# Shaping a nanobody against a Fido domain protein

The target is a bacterial Fido domain-containing protein. The binding site combines a helix near the start of its chain, a later helix and neighboring loops.

Target sequence: MNYLYPDQVLYIHDQVVAVSGGSLGLRDRSILESAVFRPQSSFGGLDLYPDLFTKAAVLCHSLILNHPFVDANKRAAYETLRVFLQINGRDISAKDGDKFDMLLAVSEKKMTVDQIAAWLEAHTKPLR

Starting nanobody: EVQLVESGGGLVQAGGSLRLSCVASGITSLSPLMAWYRQPPGNERDWVATIFLGGAFYADSVKGRFTVSRDNAKNTLYLQMNSLEPEDTATYYCWDIFKQIWGQGTLVTVSS

Computed backbone of the complex, before any changes:
């Protein structure tokens, strides 16, 4: 299992802003770190999120809801998710409308981590 | 304007080594987030390795045999391939993930 660091996620955010617009700025670094490290969380020596899609879902969910950036939190969360899945041998394959609907539903607290994981599994193919 | 050009491919016997290079042309330097992919004959492109801000990530099939690196002075991404197997036969591409720019590819053929 390969994980991203907070500075890599910050870089992804800044690239998203450079390409598609919005304001730069990290609102709270500790919130960013909490979101980025959450997929690695354990309790009693047990991995809380043992499945790849659940780890990806937790990462995406935390970035969107914790709002670590001034702007572009949903876009940065999606690109972070895409990079995280790629370095673990998966590629997201979804229509732009389906991506937008999922991200909006997460931001409106209408999707649980398990529901995000199921969406990812249905819209992801192995990198060959 | 920006182009990625791979080189270093060729014919090598199983157990051999090759080093591939990917050079960015133009004024744009290689981004901190670069990847290697490969396309075996008659198959889709497979992810090989990614280099990102001091981190390196590898597909399970190449882990321990391949090493991705960069030389900032030469604006060049490298893939060192050791202990090559016939299954590593493919056209190898470098990829800038954010700019969505592919190189033209370099063919690696591993004979038994």
């Amino acid at each position: 299992m390969n994980y991203l660091y907070p500075d890599q996620v910050l870089y992804i955010h800044d690239q998203v802003v450079a390409v598609s617009g919005g304001s730069l700025g990290l609102r709270d670094r500790s919130i960013l770190e909490s979101a980025v490290f959450r997929p690695q969380s354990s309790f009693g020596g047990l991995d809380l999120y043992p499945d790849l899609f659940t780890k990806a879902a937790v990462l995406c969910h935390s970035l969107i809801l914790n709002h670590p950036f001034v702007d572009a939190n949903k876009r940065a969360a999606y690109e972070t998710l895409r990079v995280f899945l790629q370095i673990n041998g998966r590629d997201i394959s979804a229509k732009d409308g389906d991506k937008f609907d999922m991200l909006l539903a997460v931001s409106e607290k209408k999707m649980t981590v398990d529901q995000i994981a199921a969406w990812l599994e249905a819209h992801t193919k192995p990198l060959r | 304007e920006v182009q990625l050009v791979e080189s270093g491919g060729g014919l090598v016997q199983a157990g051999g080594s090759l080093r591939l290079s990917c050079v960015a042309s133009g004024i744009t330097s290689l981004s901190p987030l670069m990847a290697w992919y490969r396309q075996p004959p008659g198959n889709e492109r497979d992810w090989v390795a990614t280099i990102f801000l001091g981190g390196a990530f590898y597909a399970d099939s190449v882990k321990g045999r391949f090493t991705v690196s960069r030389d900032n002075a030469k604006n060049t991404l490298y893939l060192q391939m050791n202990s090559l197997e016939p299954e590593d036969t493919a056209t190898y591409y470098c990829w800038d993930i954010f700019k969505q720019i592919w190189g033209q590819g370099t063919l690696v053929t591993v004979s038994s």

Residues are numbered sequentially along each chain, without an antibody numbering scheme. All structures and changes in binding here come from computation, not experiment. Each variant is built on and compared with the current lead, initially the starting nanobody.

## CDR2 and its neighbors

What happens when the binder's Leu53, in CDR2, is mutated to Ser?

Result: Predicted binding is much weaker. Leu53 rests against the target's Gln8 and Tyr11, while the variant has no reliable pose. Small, polar serine probably cannot replace that nonpolar cover.

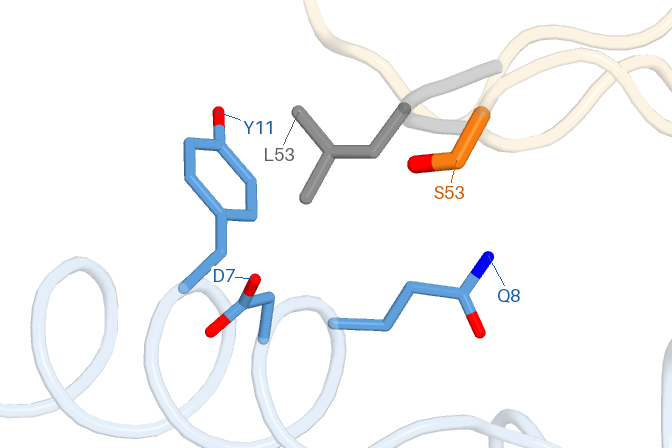
Leu53 to Ser near Asp7, Gln8 and Tyr11, with the old side chain gray, the new one orange and target residues blue. Each close-up shows one of several predicted models, with close polar atoms joined by dashes; the text goes by what most predictions agree on, which may be fewer bonds.

How does Leu33 to Asp in CDR1 fare alongside Thr50 to Ile in CDR2?

Result: The predicted effect is strongly negative. Leu33 grazes the target's Val83 and Thr50 lies against its Ile87, but the variant cannot be placed confidently. A charge beside valine may be costly, though neither mutation is tested alone.

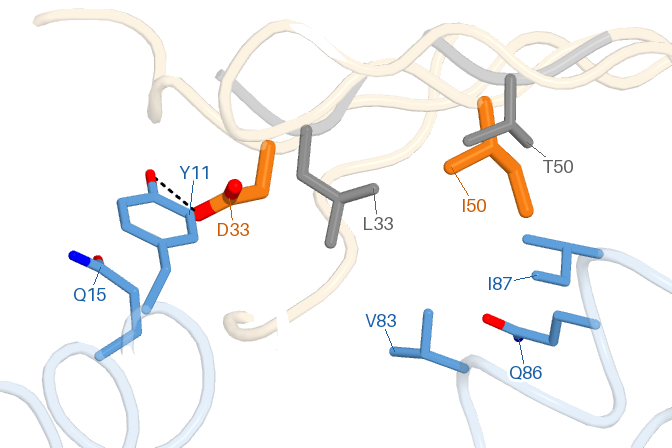
Leu33 to Asp and Thr50 to Ile, with target Val83, Gln86 and Ile87.

What if Thr50 to Ile is paired with Phe52 to Leu?

Result: Predicted affinity is lower. Phe52 nestles among the target's Leu4, Gln8, Tyr11 and Ile12, with a backbone hydrogen bond to Gln8. The variant's pose is uncertain; leucine may fill this space poorly, or Ile50 may be responsible.

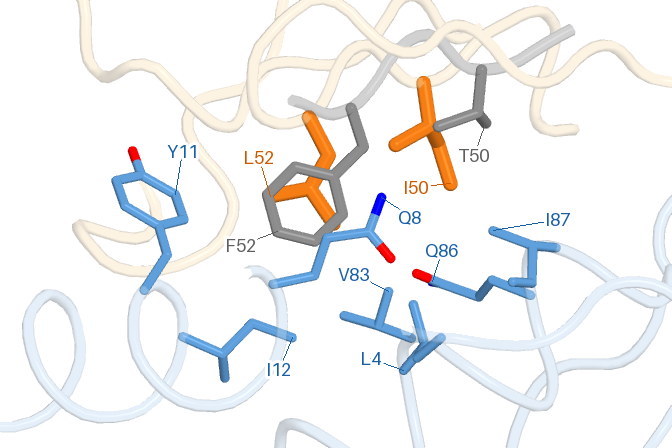
Thr50 to Ile and Phe52 to Leu, with target Leu4, Tyr11, Ile12 and Ile87.

What do Phe52 to Trp and Tyr58 to Leu do in CDR2?

Result: They bring a large predicted loss. Tyr58 only brushes the target's Asn2, so crowding by tryptophan in Phe52's niche seems the likelier cause. With no dependable pose, that remains an inference.

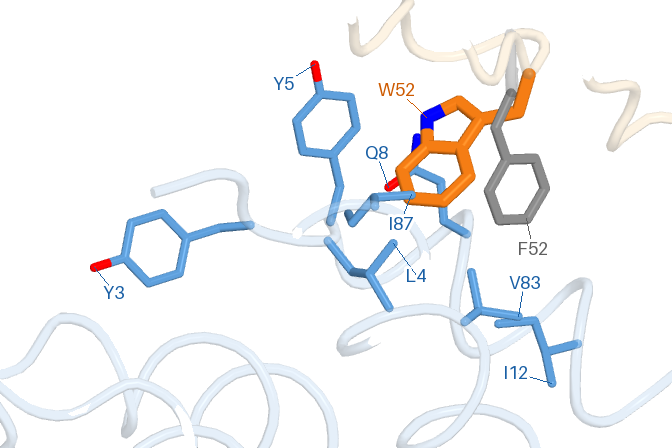
Phe52 to Trp, laid onto the earlier design's pose, with target Leu4, Gln8 and Ile12.

How about Phe52 to Gly with Leu53 to Arg?

Result: The variant is far inferior by the score and has no trustworthy pose. Glycine removes the ring while arginine adds charge, plausibly undoing the nonpolar packing around the target's Gln8 and Tyr11.

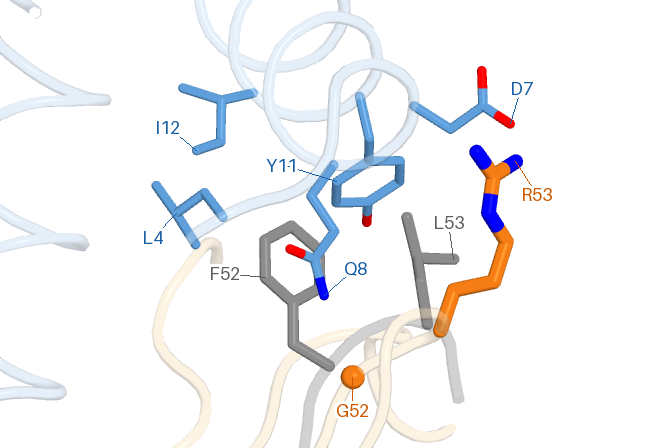
Phe52 to Gly and Leu53 to Arg, laid onto the earlier design's pose, with target Gln8 and Tyr11.

## CDR3 and the surrounding loops

What follows from Gly55 to Thr in CDR2 and Phe98 to Met in CDR3?

Result: Predicted binding is much stronger, and this variant becomes the current lead. Thr55, like glycine, only skims the target's Tyr5 and Gln8. Met98 keeps phenylalanine's contact with Ile12 but loses Gln15.

Elsewhere, the binder's Tyr37 and Thr50 gain hydrogen bonds to the target's Asp91 and Gln86, respectively, and its Trp47 reaches Gly89. Flexible methionine may let the nanobody settle differently, but Thr55 could also contribute.

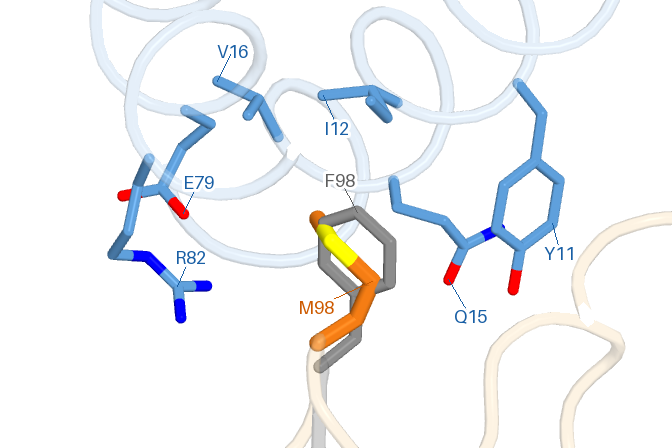
Phe98 to Met, with target Ile12, Gln15 and Glu79.

What is the effect of Phe57 to Leu in CDR2 with Ile97 to Arg in CDR3?

Result: Predicted affinity is far lower. Phe57 lies against the target's Asn2 and Ile87, and Ile97 makes a backbone hydrogen bond with its Arg82. The variant's placement is unresolved; losing the ring or bringing positive charges together could be responsible.

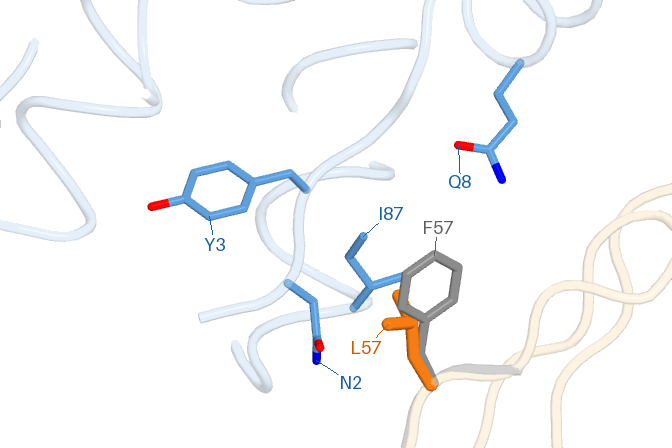
Phe57 to Leu, laid onto the earlier design's pose, with target Asn2 and Ile87.

## Around the target's Tyr11 and Ile12

How does the binder respond to Pro32 to Asp in CDR1 with Phe52 to Tyr?

Result: The predicted effect is strongly negative, and no convincing pose emerges. Pro32 leans on the target's Tyr11, while Phe52 now also touches Val83. Tyrosine's hydroxyl may suit that largely nonpolar niche poorly, but aspartate's share is unknown.

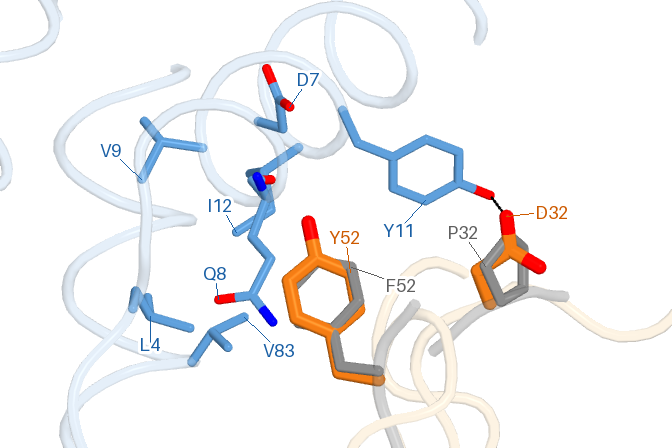
Pro32 to Asp and Phe52 to Tyr, with target Tyr11, Ile12 and Val83.

What about Pro32 to Ile alone?

Result: Predicted binding is much weaker. Proline's contact with the target's Tyr11 gives way to an uncertain pose. Hydrophobicity alone seems insufficient here, and isoleucine's branching near the backbone may fit the loop badly.

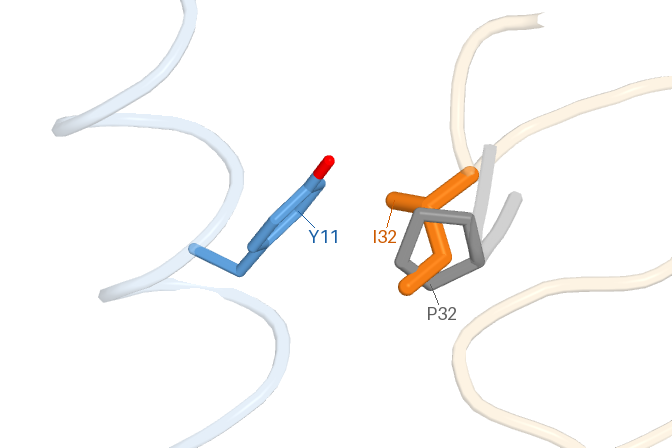
Pro32 to Ile beside target Tyr11.

What happens with Ile97 to Val and Met98 to Phe?

Result: The variant is inferior by the score. Val97 retains the backbone hydrogen bond to the target's Arg82, and Phe98 touches Gln15 as well as Ile12. However, the binder's Thr50 loses its hydrogen bond to Gln86. This fits a preference for methionine at 98, although Val97 clouds the comparison.

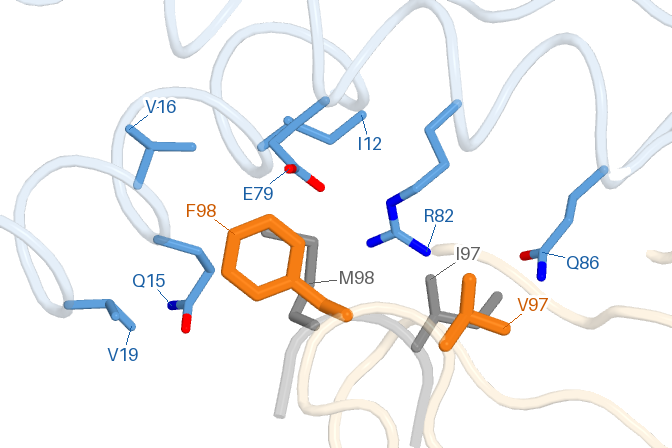
Ile97 to Val and Met98 to Phe, with target Ile12, Gln15 and Arg82.

What does Pro32 to Glu do?

Result: Predicted affinity is higher, making this variant the current lead. Glu32 still lies against the target's Tyr11 and adds a backbone hydrogen bond to it, while the binder's Met98 reaches Glu79. Replacing proline frees a backbone NH, but isoleucine does too, so glutamate's flexible, polar side chain probably matters.

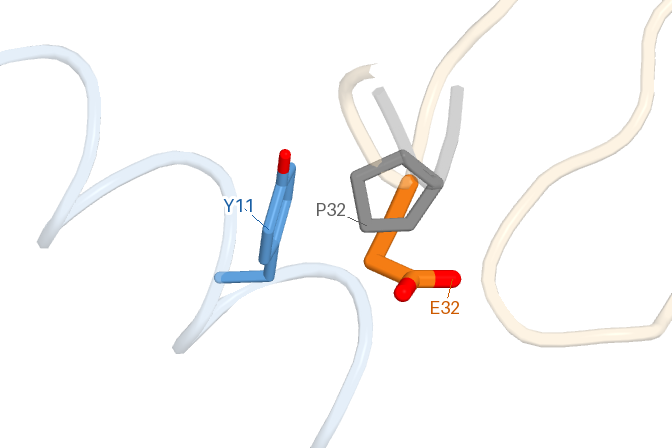
Pro32 to Glu beside target Tyr11.

## Around the target's Val83 and Ile87

How do Phe57 to Met and Ile97 to Leu fare together?

Result: The predicted loss is large. Met57 preserves contact with the target's Asn2 and Ile87, while Leu97 keeps the Arg82 backbone bond and adds Val83 and Gln86. The binder's Gln100 also settles against Arg82.

In the framework, however, Tyr37 trades its hydrogen bond to the target's Asp91 for contact with Leu127, and Trp47 leaves Ile87 and Gly89. The new packing may come at the framework's expense.

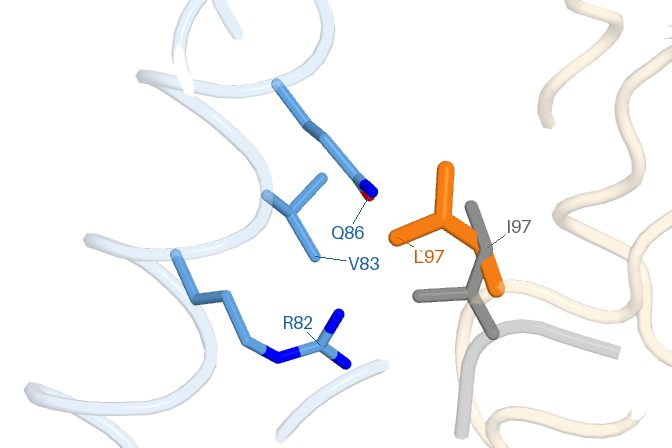
Ile97 to Leu, with target Arg82, Val83 and Gln86.

What does Phe52 to Trp do by itself?

Result: Predicted binding is much weaker. Phenylalanine sits between the target's early helix and Val83, whereas tryptophan yields no reliable pose. This isolates the mutation and suggests that the niche cannot accommodate the larger ring system.

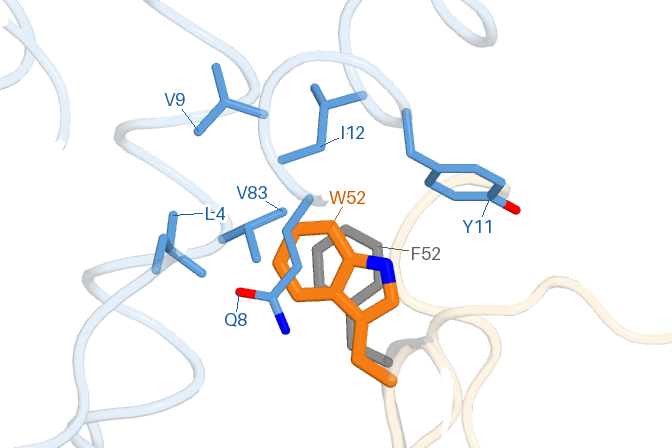
Phe52 to Trp, with target Leu4, Ile12 and Val83.

What comes of Phe57 to Tyr with Gln100 to Asp in CDR3?

Result: The predicted effect is positive, and both mutations enter the current lead. Tyr57 stays against the target's Asn2 and Ile87 and adds a hydrogen bond to Gln8. Gln100 only grazes the target's Arg82, and Asp100 has no consistent contact.

The binder's Leu53 gains contact with Asp7, while its Ile97 loses the Arg82 bond. Tyrosine's hydroxyl is a plausible source of the gain, though the pairing leaves this unproven.

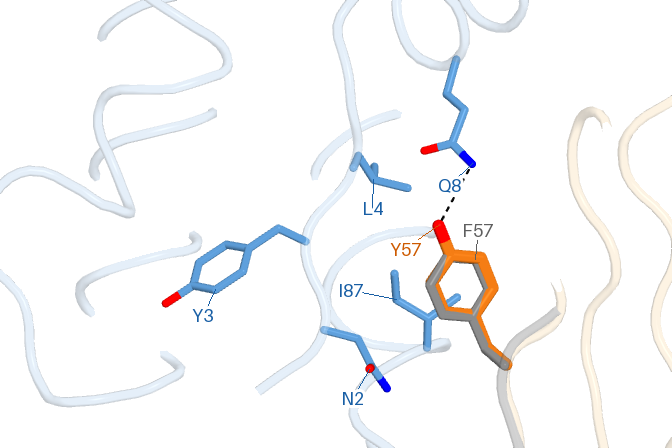
Phe57 to Tyr, with target Asn2, Gln8 and Ile87.

What if Glu32 to Leu accompanies Phe52 to His?

Result: The variant is far inferior by the score and cannot be positioned confidently. Glu32's bond and packing with the target's Tyr11 are at stake, as is Phe52's niche. Smaller, more polar histidine may suit that niche poorly, but either mutation could be responsible.

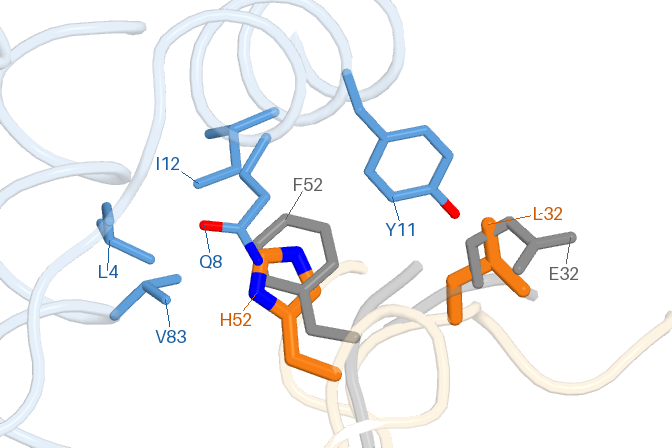
Glu32 to Leu and Phe52 to His, with target Tyr11, Ile12 and Val83.

How does Leu33 to Phe affect the interface?

Result: Predicted affinity is far lower. Both side chains rest on the target's Val83, but the binder's Met98 loses Ile12 and Glu79, and its Leu53 shifts from Asp7 to Tyr11. The bulkier ring may push neighboring loops out of place.

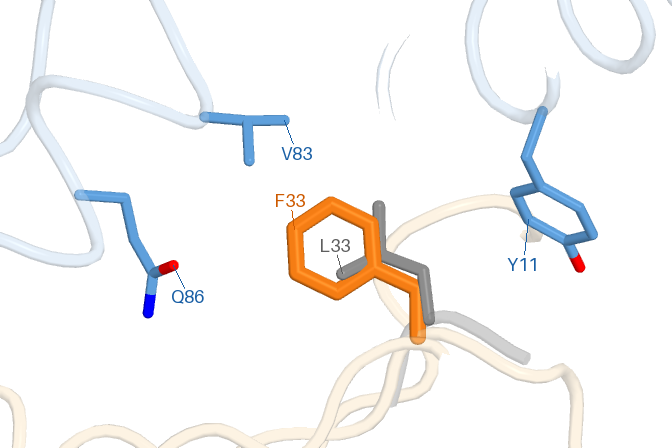
Leu33 to Phe, with target Tyr11, Val83 and Gln86.

## What this target wants

The best design carries Pro32 to Glu, Gly55 to Thr, Phe57 to Tyr, Phe98 to Met and Gln100 to Asp. Its modelled interface is confident, and its predicted binding is much stronger than the starting nanobody's.

Best design: EVQLVESGGGLVQAGGSLRLSCVASGITSLSELMAWYRQPPGNERDWVATIFLGTAYYADSVKGRFTVSRDNAKNTLYLQMNSLEPEDTATYYCWDIMKDIWGQGTLVTVSS

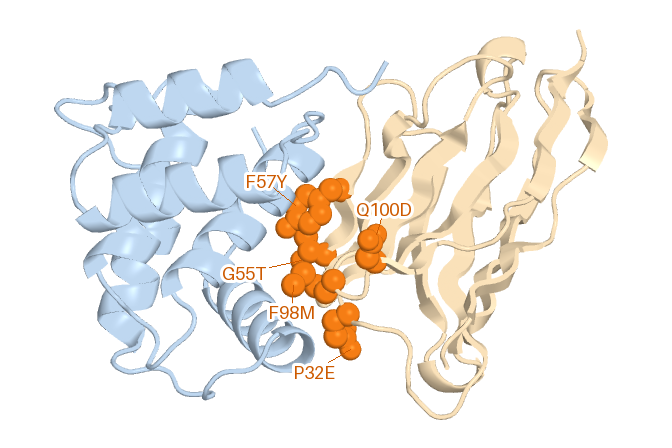
The whole complex, with the target pale blue, the binder pale orange and side chains that differ from the start as orange spheres.

The predictions favor a CDR2 built around Phe52, which fills the niche formed by the target's Leu4, Gln8, Tyr11, Ile12 and Val83. Beside it, they favor nonpolar Leu53 against Asp7 and Gln8, and Tyr57, whose ring covers Ile87 and whose hydroxyl can reach Gln8.

In the binder's other loops, the preferences are flexible, polar Glu32 at Tyr11, medium-sized Leu33 at Val83, and pliable Met98 against Ile12, Gln15 and Glu79. The binder's framework also takes part, with Tyr37 hydrogen bonding to Gln86 and Asp91, and Trp47 covering Gln86, Ile87 and Gly89. Evidence for Met98 and Tyr57 comes only from paired mutations, and the roles of Thr55 and Asp100 remain unclear.

The predictions argue against tryptophan at binder position 52, serine at 53, isoleucine at 32 and phenylalanine at 33. Paired mutations also caution against other replacements for Phe52, losing the ring at 57, and adding local packing that displaces the framework.